Reading the interface between a nanobody and a YopX domain protein

The target is a YopX protein domain-containing protein from Thalassavirus, and the sequence used here may be just one domain of it. The site is a surface of strands and flanking loops, where hydrophobic side chains lie among polar and charged ones.

Target sequence: MKNFECVITSTQPDKYGNVITKEALEKFVGQSKHVYNSFDFSKPPVGMVQHTEIKGDMLIGRGTICDEFLEINDAFFVAPSFLIIKEGEENGHSVYEELEVMDYGLVLDHSDECATPIKEIK

The binder is a nanobody of 123 residues, starting from this sequence: QVQLVESGGGLVQAGGSLRLSCAASESLSSNYNVGWFRQAPGPEREFVATIRLADGKAYYRNSVKGRFTISRDNAKNTVYLQMNNMKPEDTAVYYCAAGDMGYGTFSEKAEYWGQGTQVTVSS

A model of the two together, with the target as the first chain:
Amino acid sequence: MKNFECVITSTQPDKYGNVITKEALEKFVGQSKHVYNSFDFSKPPVGMVQHTEIKGDMLIGRGTICDEFLEINDAFFVAPSFLIIKEGEENGHSVYEELEVMDYGLVLDHSDECATPIKEIK
Amino acid sequence: QVQLVESGGGLVQAGGSLRLSCAASESLSSNYNVGWFRQAPGPEREFVATIRLADGKAYYRNSVKGRFTISRDNAKNTVYLQMNNMKPEDTAVYYCAAGDMGYGTFSEKAEYWGQGTQVTVSS
Repeated sequence: MKNFECVITSTQPDKYGNVITKEALEKFVGQSKHVYNSFDFSKPPVGMVQHTEIKGDMLIGRGTICDEFLEINDAFFVAPSFLIIKEGEENGHSVYEELEVMDYGLVLDHSDECATPIKEIK
Repeated sequence: QVQLVESGGGLVQAGGSLRLSCAASESLSSNYNVGWFRQAPGPEREFVATIRLADGKAYYRNSVKGRFTISRDNAKNTVYLQMNNMKPEDTAVYYCAAGDMGYGTFSEKAEYWGQGTQVTVSS
């Protein structure tokens, strides 16, 4: 297990035009959740997001991940899995106003273009 | 194609109980959430409860916590919603839905939907 950091997601529109509001994004702060390869919850987690904070419009995550996922630079992203508790609509796309955090997935393609790949720290 | 069929809706007095069933026509992948939305008169469906098929983890709307219980029987491809201590505000059409475990997993964008079952709670 090695330490990683990344931008998990943001309040900017994703590739489909959907938006997480700042209030909804704050739900992710202070929660520790597992990371599952490709959102496959039937298999053991490959890591954990242990610390979260918001900087500007971005959710920053830090935690631990299996070493193999850090061997190829800039390959893997951490994406959230969440329930939509309250949803609005703006200009034909969803606005997620209240969420409940489930867990995270390790993915090769992230719909939020502000997300950054995992990078080893410390 | 997976078809979802709800059953168990009906009329119940306030304080009463009702159990909804959602039967899937075939086995769903363990990567699915299955659960319930409801729609009272008005434009918006609201989340009620969901169960993650891979590990049976359940999530509830705050207003139903402690009153409703979601469960699964994988051998029967069926998910149940036990609704206890029902209130008039629980009156709605209840929809079973099944969605993949990606982000936004349990939303109006779920892949499979039932046709709905009416639940009416009289005061």

Numbering runs sequentially along each chain and follows no antibody scheme. All structures here are predicted, and every reported effect rests on a computed assessment of the interface rather than a measurement.

In the starting model, the binder's framework residue Phe47 rests on target Leu83 and Ile85. Its CDR2 loop meets target Phe41, Leu83, Met102 and Asp103, while CDR3 reaches from target Phe41 to Ile84 and Ser111. Each trial makes an edit to the binder and compares the result with the template, meaning the best design so far.

Following Lys109Tyr, the binder is predicted to hold the target far less tightly. In the template this CDR3 lysine only grazes target Ser94, yet with tyrosine the complex can no longer be modelled with confidence. So light a contact does not explain so large a loss.

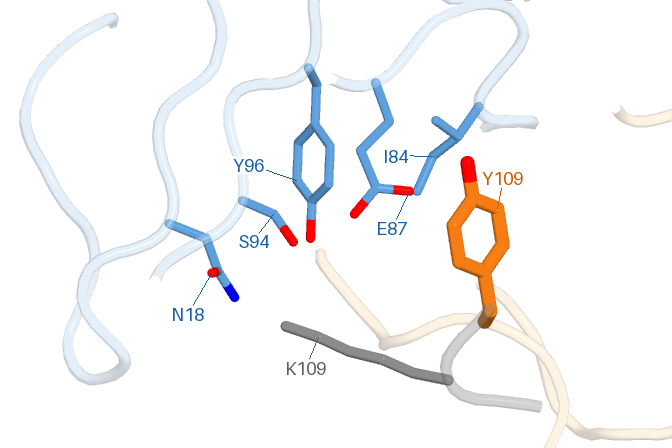
Lys109Tyr overlaid on the template's pose near target Glu87, Ser94 and Tyr96, with the old side chain gray, the new one orange and target residues blue. These views use one predicted model apiece and draw its polar contacts as dashes; a bond that most other predictions lack is treated as absent in the text.

Ser107Asn is expected to weaken the complex. Ser107 in CDR3 lies against target Ile84, and the variant has no reliable placement. Asparagine's larger polar amide may fit poorly beside that hydrocarbon side chain.

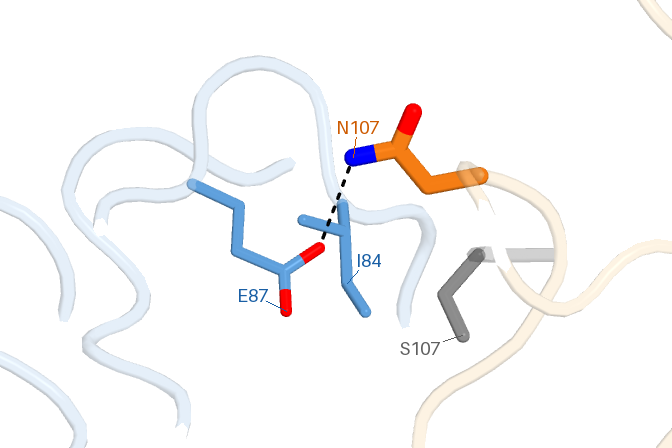
Ser107Asn with target Ile84 and Glu87.

Checked in silico, Phe106Asp looks like a major downgrade. This CDR3 phenylalanine leans on target Leu83, and with aspartate the binding arrangement becomes uncertain. A likely reason is that a carboxylate is costly to take out of water and offers little to the nonpolar surface that the ring covers.

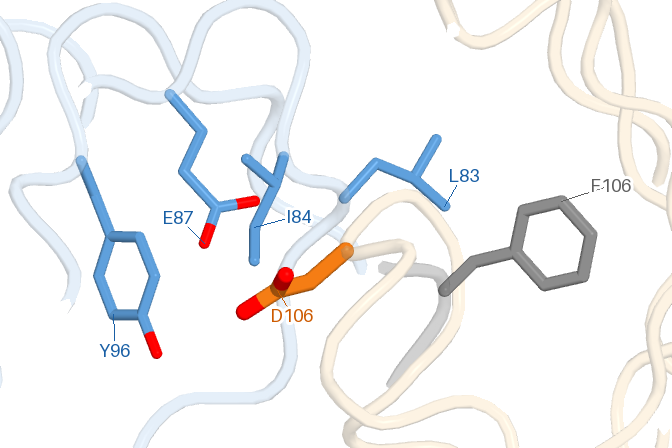
Phe106Asp overlaid on the template's pose near target Leu83 and Ile84.

Arg52Trp is predicted to impair binding severely. Arg52 in CDR2 does two jobs, lying against target Phe41 and forming a salt bridge with target Asp103. Tryptophan could in principle meet the aromatic ring, but it has no charge for the aspartate, and no dependable pose emerges.

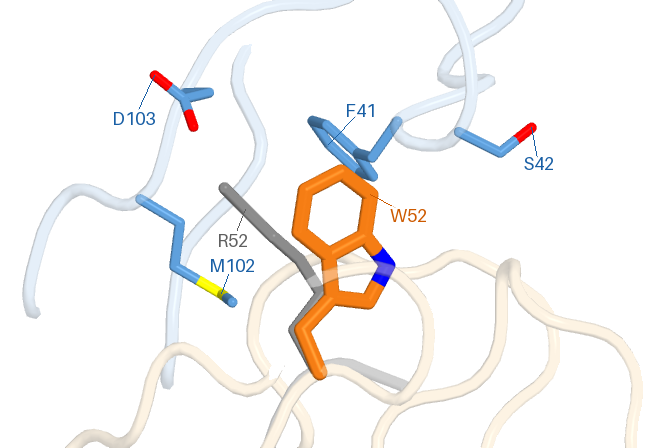
Arg52Trp overlaid on the template's pose near target Phe41 and Asp103.

The predicted effect of Arg52Lys on affinity is strongly detrimental. Lysine keeps the positive charge, yet this variant cannot be placed with confidence either. Charge alone therefore seems insufficient. Arginine reaches farther, and its flat guanidinium group can lie on a ring while donating hydrogen bonds to a carboxylate, which may be what target Phe41 and Asp103 require.

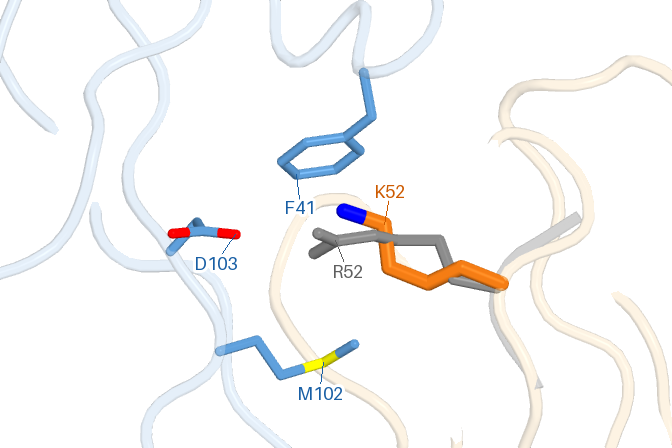
Arg52Lys overlaid on the template's pose beside target Phe41, Met102 and Asp103.

With Lys109Asn, the binder is expected to bind less tightly, though the drop is smaller than with tyrosine. The faint contact with target Ser94 gives way to an unsettled pose. Both replacements remove a positive charge near target Glu87, so a longer-range attraction may matter, but the template shows no salt bridge there.

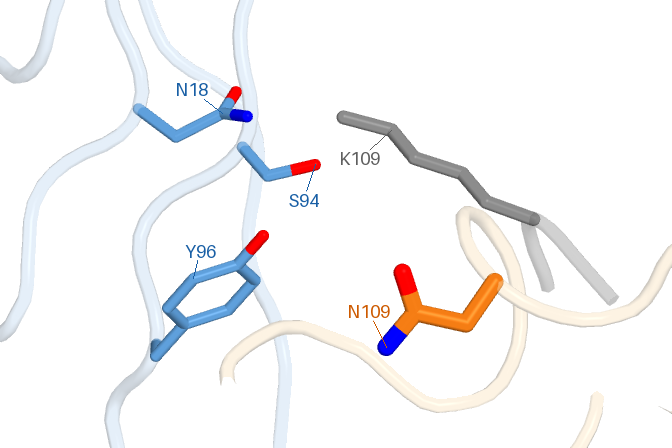
Lys109Asn overlaid on the template's pose beside target Asn18, Ser94 and Tyr96.

Thr105Tyr is expected to weaken the complex. Thr105 in CDR3 just brushes target Ser81 and Phe82, and the tyrosine variant has no trustworthy pose. There may be too little room for a ring so close to the target's strand.

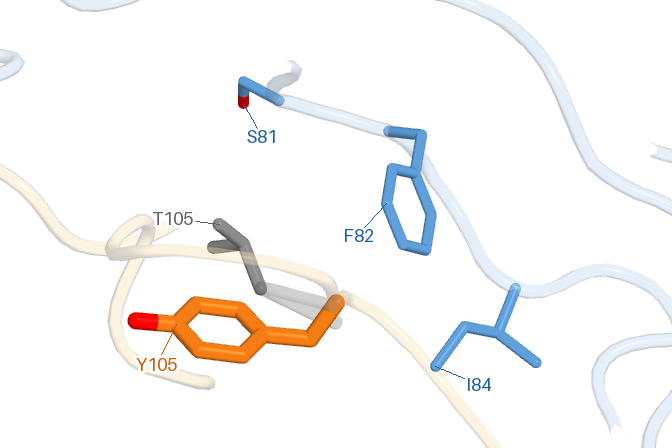
Thr105Tyr with target Ser81, Phe82 and Ile84.

In silico, Arg52Ile looks like a steep downgrade. Arginine's contacts with target Phe41 and Asp103 give way to an uncertain arrangement. Isoleucine is short, branched and uncharged, so it can form no salt bridge, and hydrophobicity alone appears to be no substitute.

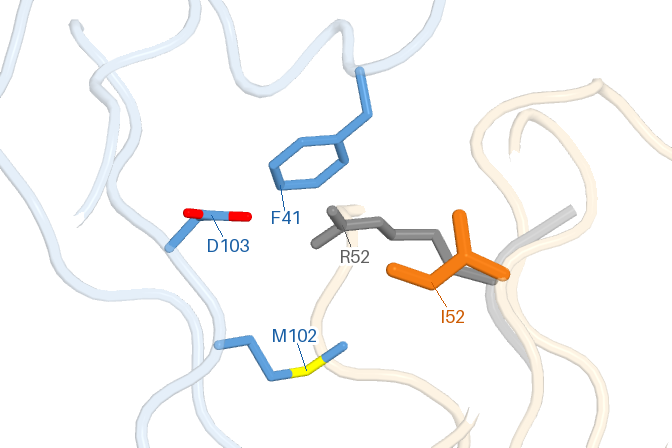
Arg52Ile overlaid on the template's pose near target Phe41, Met102 and Asp103.

Ala54Thr probably makes no real difference to predicted binding. Threonine at this CDR2 position touches target Phe41 and Ser42 just as alanine does, and binder Thr105 picks up a contact with target Ile84. The position seems to accept a slightly larger side chain without profiting from it, and the template keeps alanine.

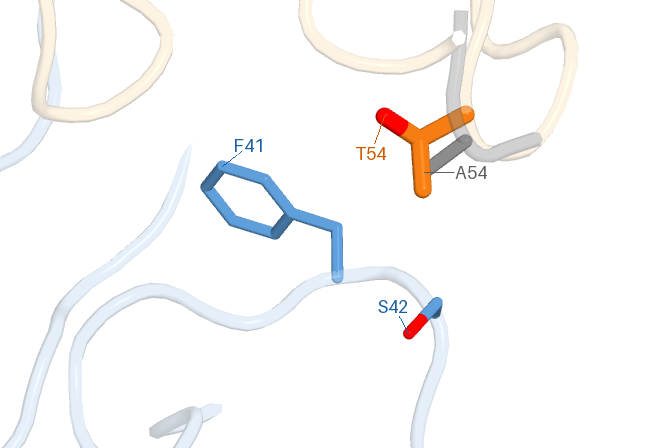
Ala54Thr with target Phe41 and Ser42.

The computed effect of Arg52Gln on affinity is strongly detrimental. Glutamine can donate hydrogen bonds, but it is neutral and shorter than arginine, and again the binder finds no convincing position. Taken together, the replacements suggest that target Phe41 and Asp103 call for arginine's combination of reach, flat shape and charge.

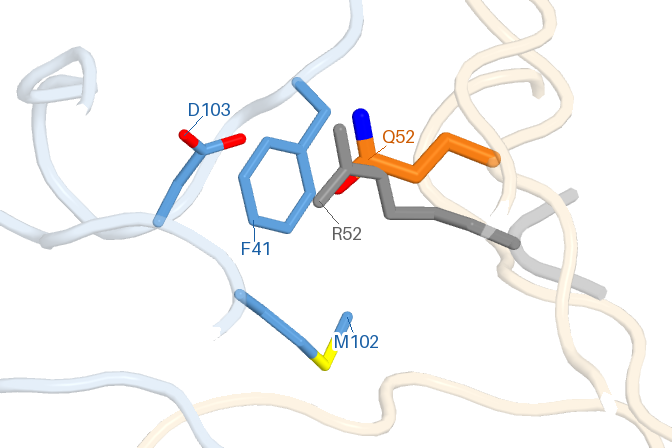
Arg52Gln with target Phe41, Met102 and Asp103.

Following Met101Trp, the binder is predicted to grip the target less tightly. The flexible CDR3 methionine lies against target Phe41 and Met102, whereas the tryptophan variant cannot be positioned reliably. A large, rigid double ring may be hard to fit between those neighbours.

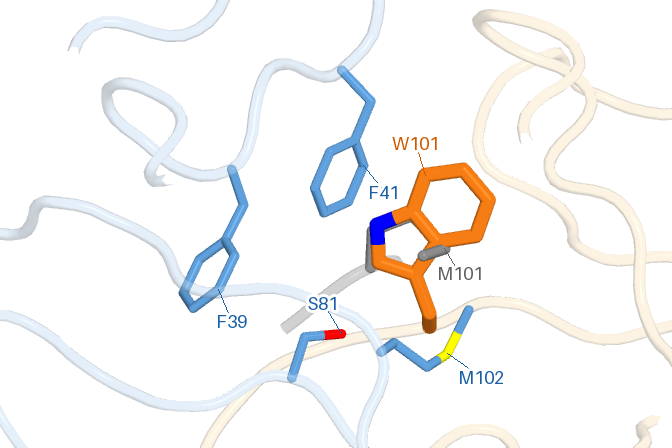
Met101Trp with target Phe39, Phe41, Ser81 and Met102.

Thr105Ser is expected to strengthen the complex. Where threonine only skims target Ser81 and Phe82, serine forms a hydrogen bond to the backbone of Phe82, and the neighbouring binder Phe106 gains a backbone-to-backbone hydrogen bond with the same residue. Dropping a methyl group while keeping the hydroxyl may let CDR3 settle closer to the target's strand, which would also fit the result with tyrosine. Ser105 enters the template.

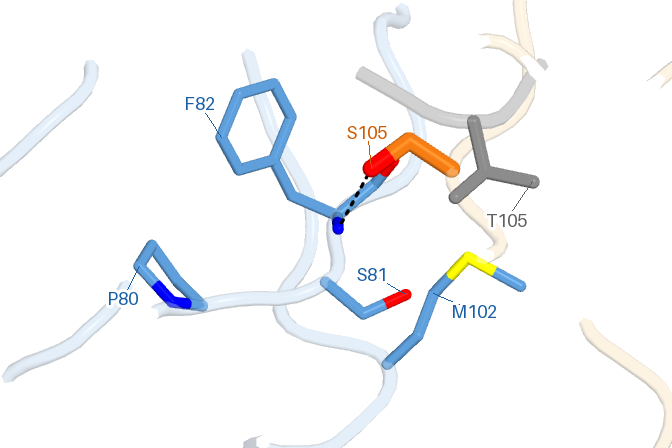
Thr105Ser with target Pro80, Ser81, Phe82 and Met102.

Checked in silico, Met101Glu looks like an upgrade. In the template that now carries Ser105, binder Met101 has no persistent contact with the target, and neither does the glutamate replacing it, so the contacts do not explain the gain. Glutamate is carried forward, giving a template with Met101Glu+Thr105Ser.

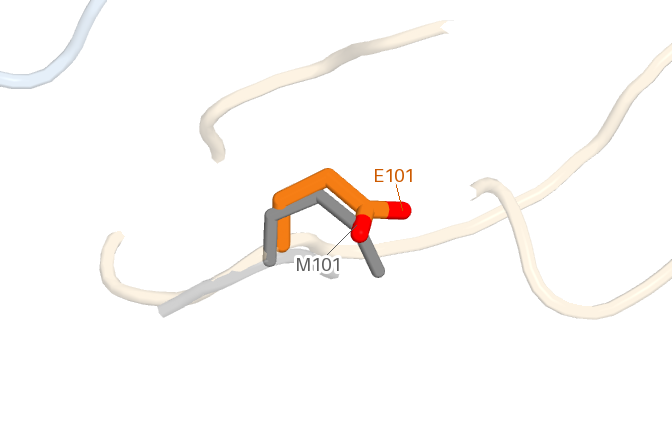
Met101Glu, with no target residue close enough to be drawn.

Gly104Leu is predicted to impair binding severely. In the template, the backbone of this CDR3 glycine forms a hydrogen bond with target Ser81. The variant adopts a different pose, with leucine against target Phe76 and Leu108. Glycine takes little space and allows backbone angles that other residues resist, so leucine probably prevents the close approach to the strand. New hydrophobic contacts mean little if they come at the cost of the original fit.

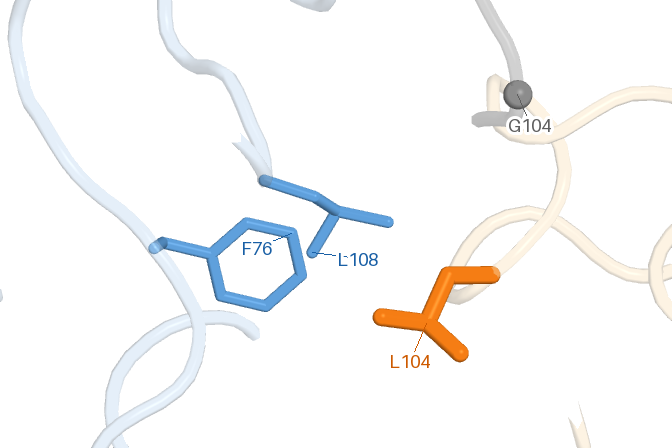
Gly104Leu with target Phe76 and Leu108, the old binder laid onto the new pose.

The predicted effect of Phe106Trp on affinity is beneficial. Phenylalanine rests on target Leu83 and makes backbone hydrogen bonds with target Phe82 and Ile84, while tryptophan lies against target Met102 in a shifted pose. Binder Thr50 and Tyr59 now cover target Leu83, and binder Asn31 gains a hydrogen bond to the backbone of target Phe41. In exchange, binder Tyr103 and Gly104 lose their backbone hydrogen bonds to target Ser81, and Ser105 loses its bond to target Phe82. The larger ring may cover this hydrophobic patch more fully, although with so much moving no single contact can take the credit. Trp106 joins the template.

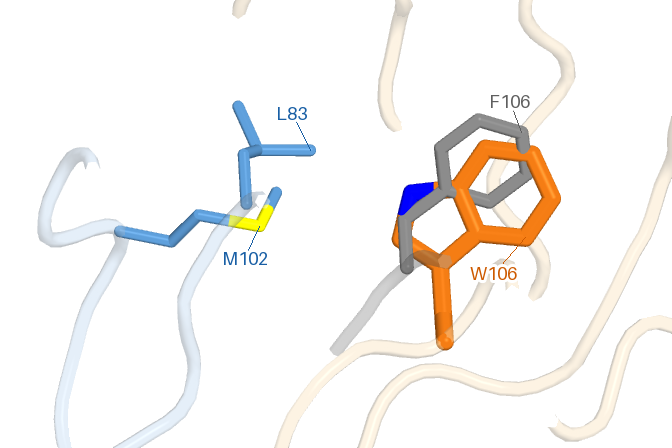
Phe106Trp with target Leu83 and Met102, the old binder laid onto the new pose.

With Tyr59Leu, the binder is expected to bind less tightly. This CDR2 tyrosine touches target Leu83 and Met102 and forms a hydrogen bond to the Met102 backbone. Leucine keeps Leu83 and meets target Glu100, but gives up both links to Met102. Elsewhere, binder Lys57 bonds to that backbone, Ser105 bonds to the backbone of target Ile84, and Trp106 reaches target Leu83. However, binder Thr50 leaves Leu83 and binder Glu108 loses a hydrogen bond to target Ser94. The rearrangement apparently cannot replace a side chain that offers both a ring and a hydroxyl, and tyrosine stays.

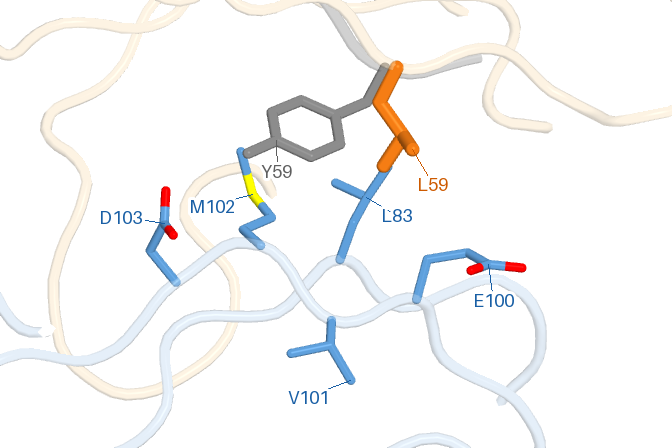
Tyr59Leu with target Leu83, Glu100, Val101, Met102 and Asp103.

The best design overall carries Met101Glu+Thr105Ser+Phe106Trp. It is predicted to bind far better than the starting design, and its interface is modelled with confidence.

Final sequence: QVQLVESGGGLVQAGGSLRLSCAASESLSSNYNVGWFRQAPGPEREFVATIRLADGKAYYRNSVKGRFTISRDNAKNTVYLQMNNMKPEDTAVYYCAAGDEGYGSWSEKAEYWGQGTQVTVSS

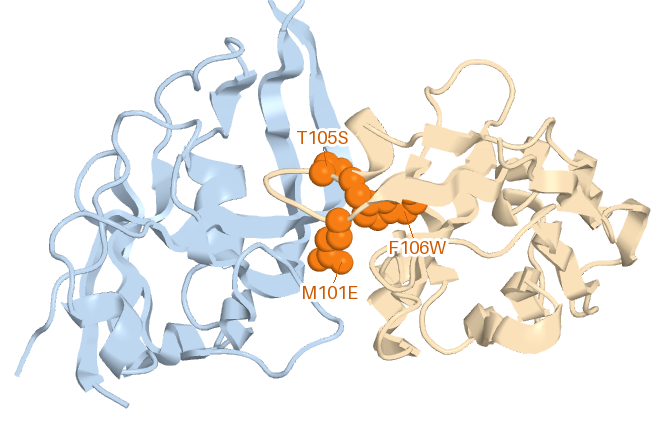
The whole final complex, with the target pale blue, the binder pale orange and the side chains that differ from the start as orange spheres.

Some contacts in the final model differ from those seen as each edit is made. Binder Glu101 now touches target Phe41 and Met102 and forms a hydrogen bond with target Ser81. Binder Gly104 pairs its backbone with target Pro80 and Phe82, and binder Ser105 lies against target Phe82 and Ile84.

For this target, the predictions favor an arginine at binder position 52, covering target Phe41 and pairing with target Asp103. They favor aromatic side chains over the hydrophobic patch of target Leu83 and Met102, with tryptophan at 106 and tyrosine at 59, whose hydroxyl can reach the target's backbone. Along target Pro80 to Ile84 they favor small binder residues: glycine at 104 and serine at 105 and 107. Glutamate is preferred at 101 and lysine at 109, for less certain reasons, while 54 accepts alanine or threonine. Binder Phe47, Tyr103 and Glu108 also make contacts in the final model, but their preferences are untested. The predictions argue against replacing Arg52, even with lysine, against aspartate at 106 or tryptophan at 101, and against added bulk where CDR3 runs close to the target's strand.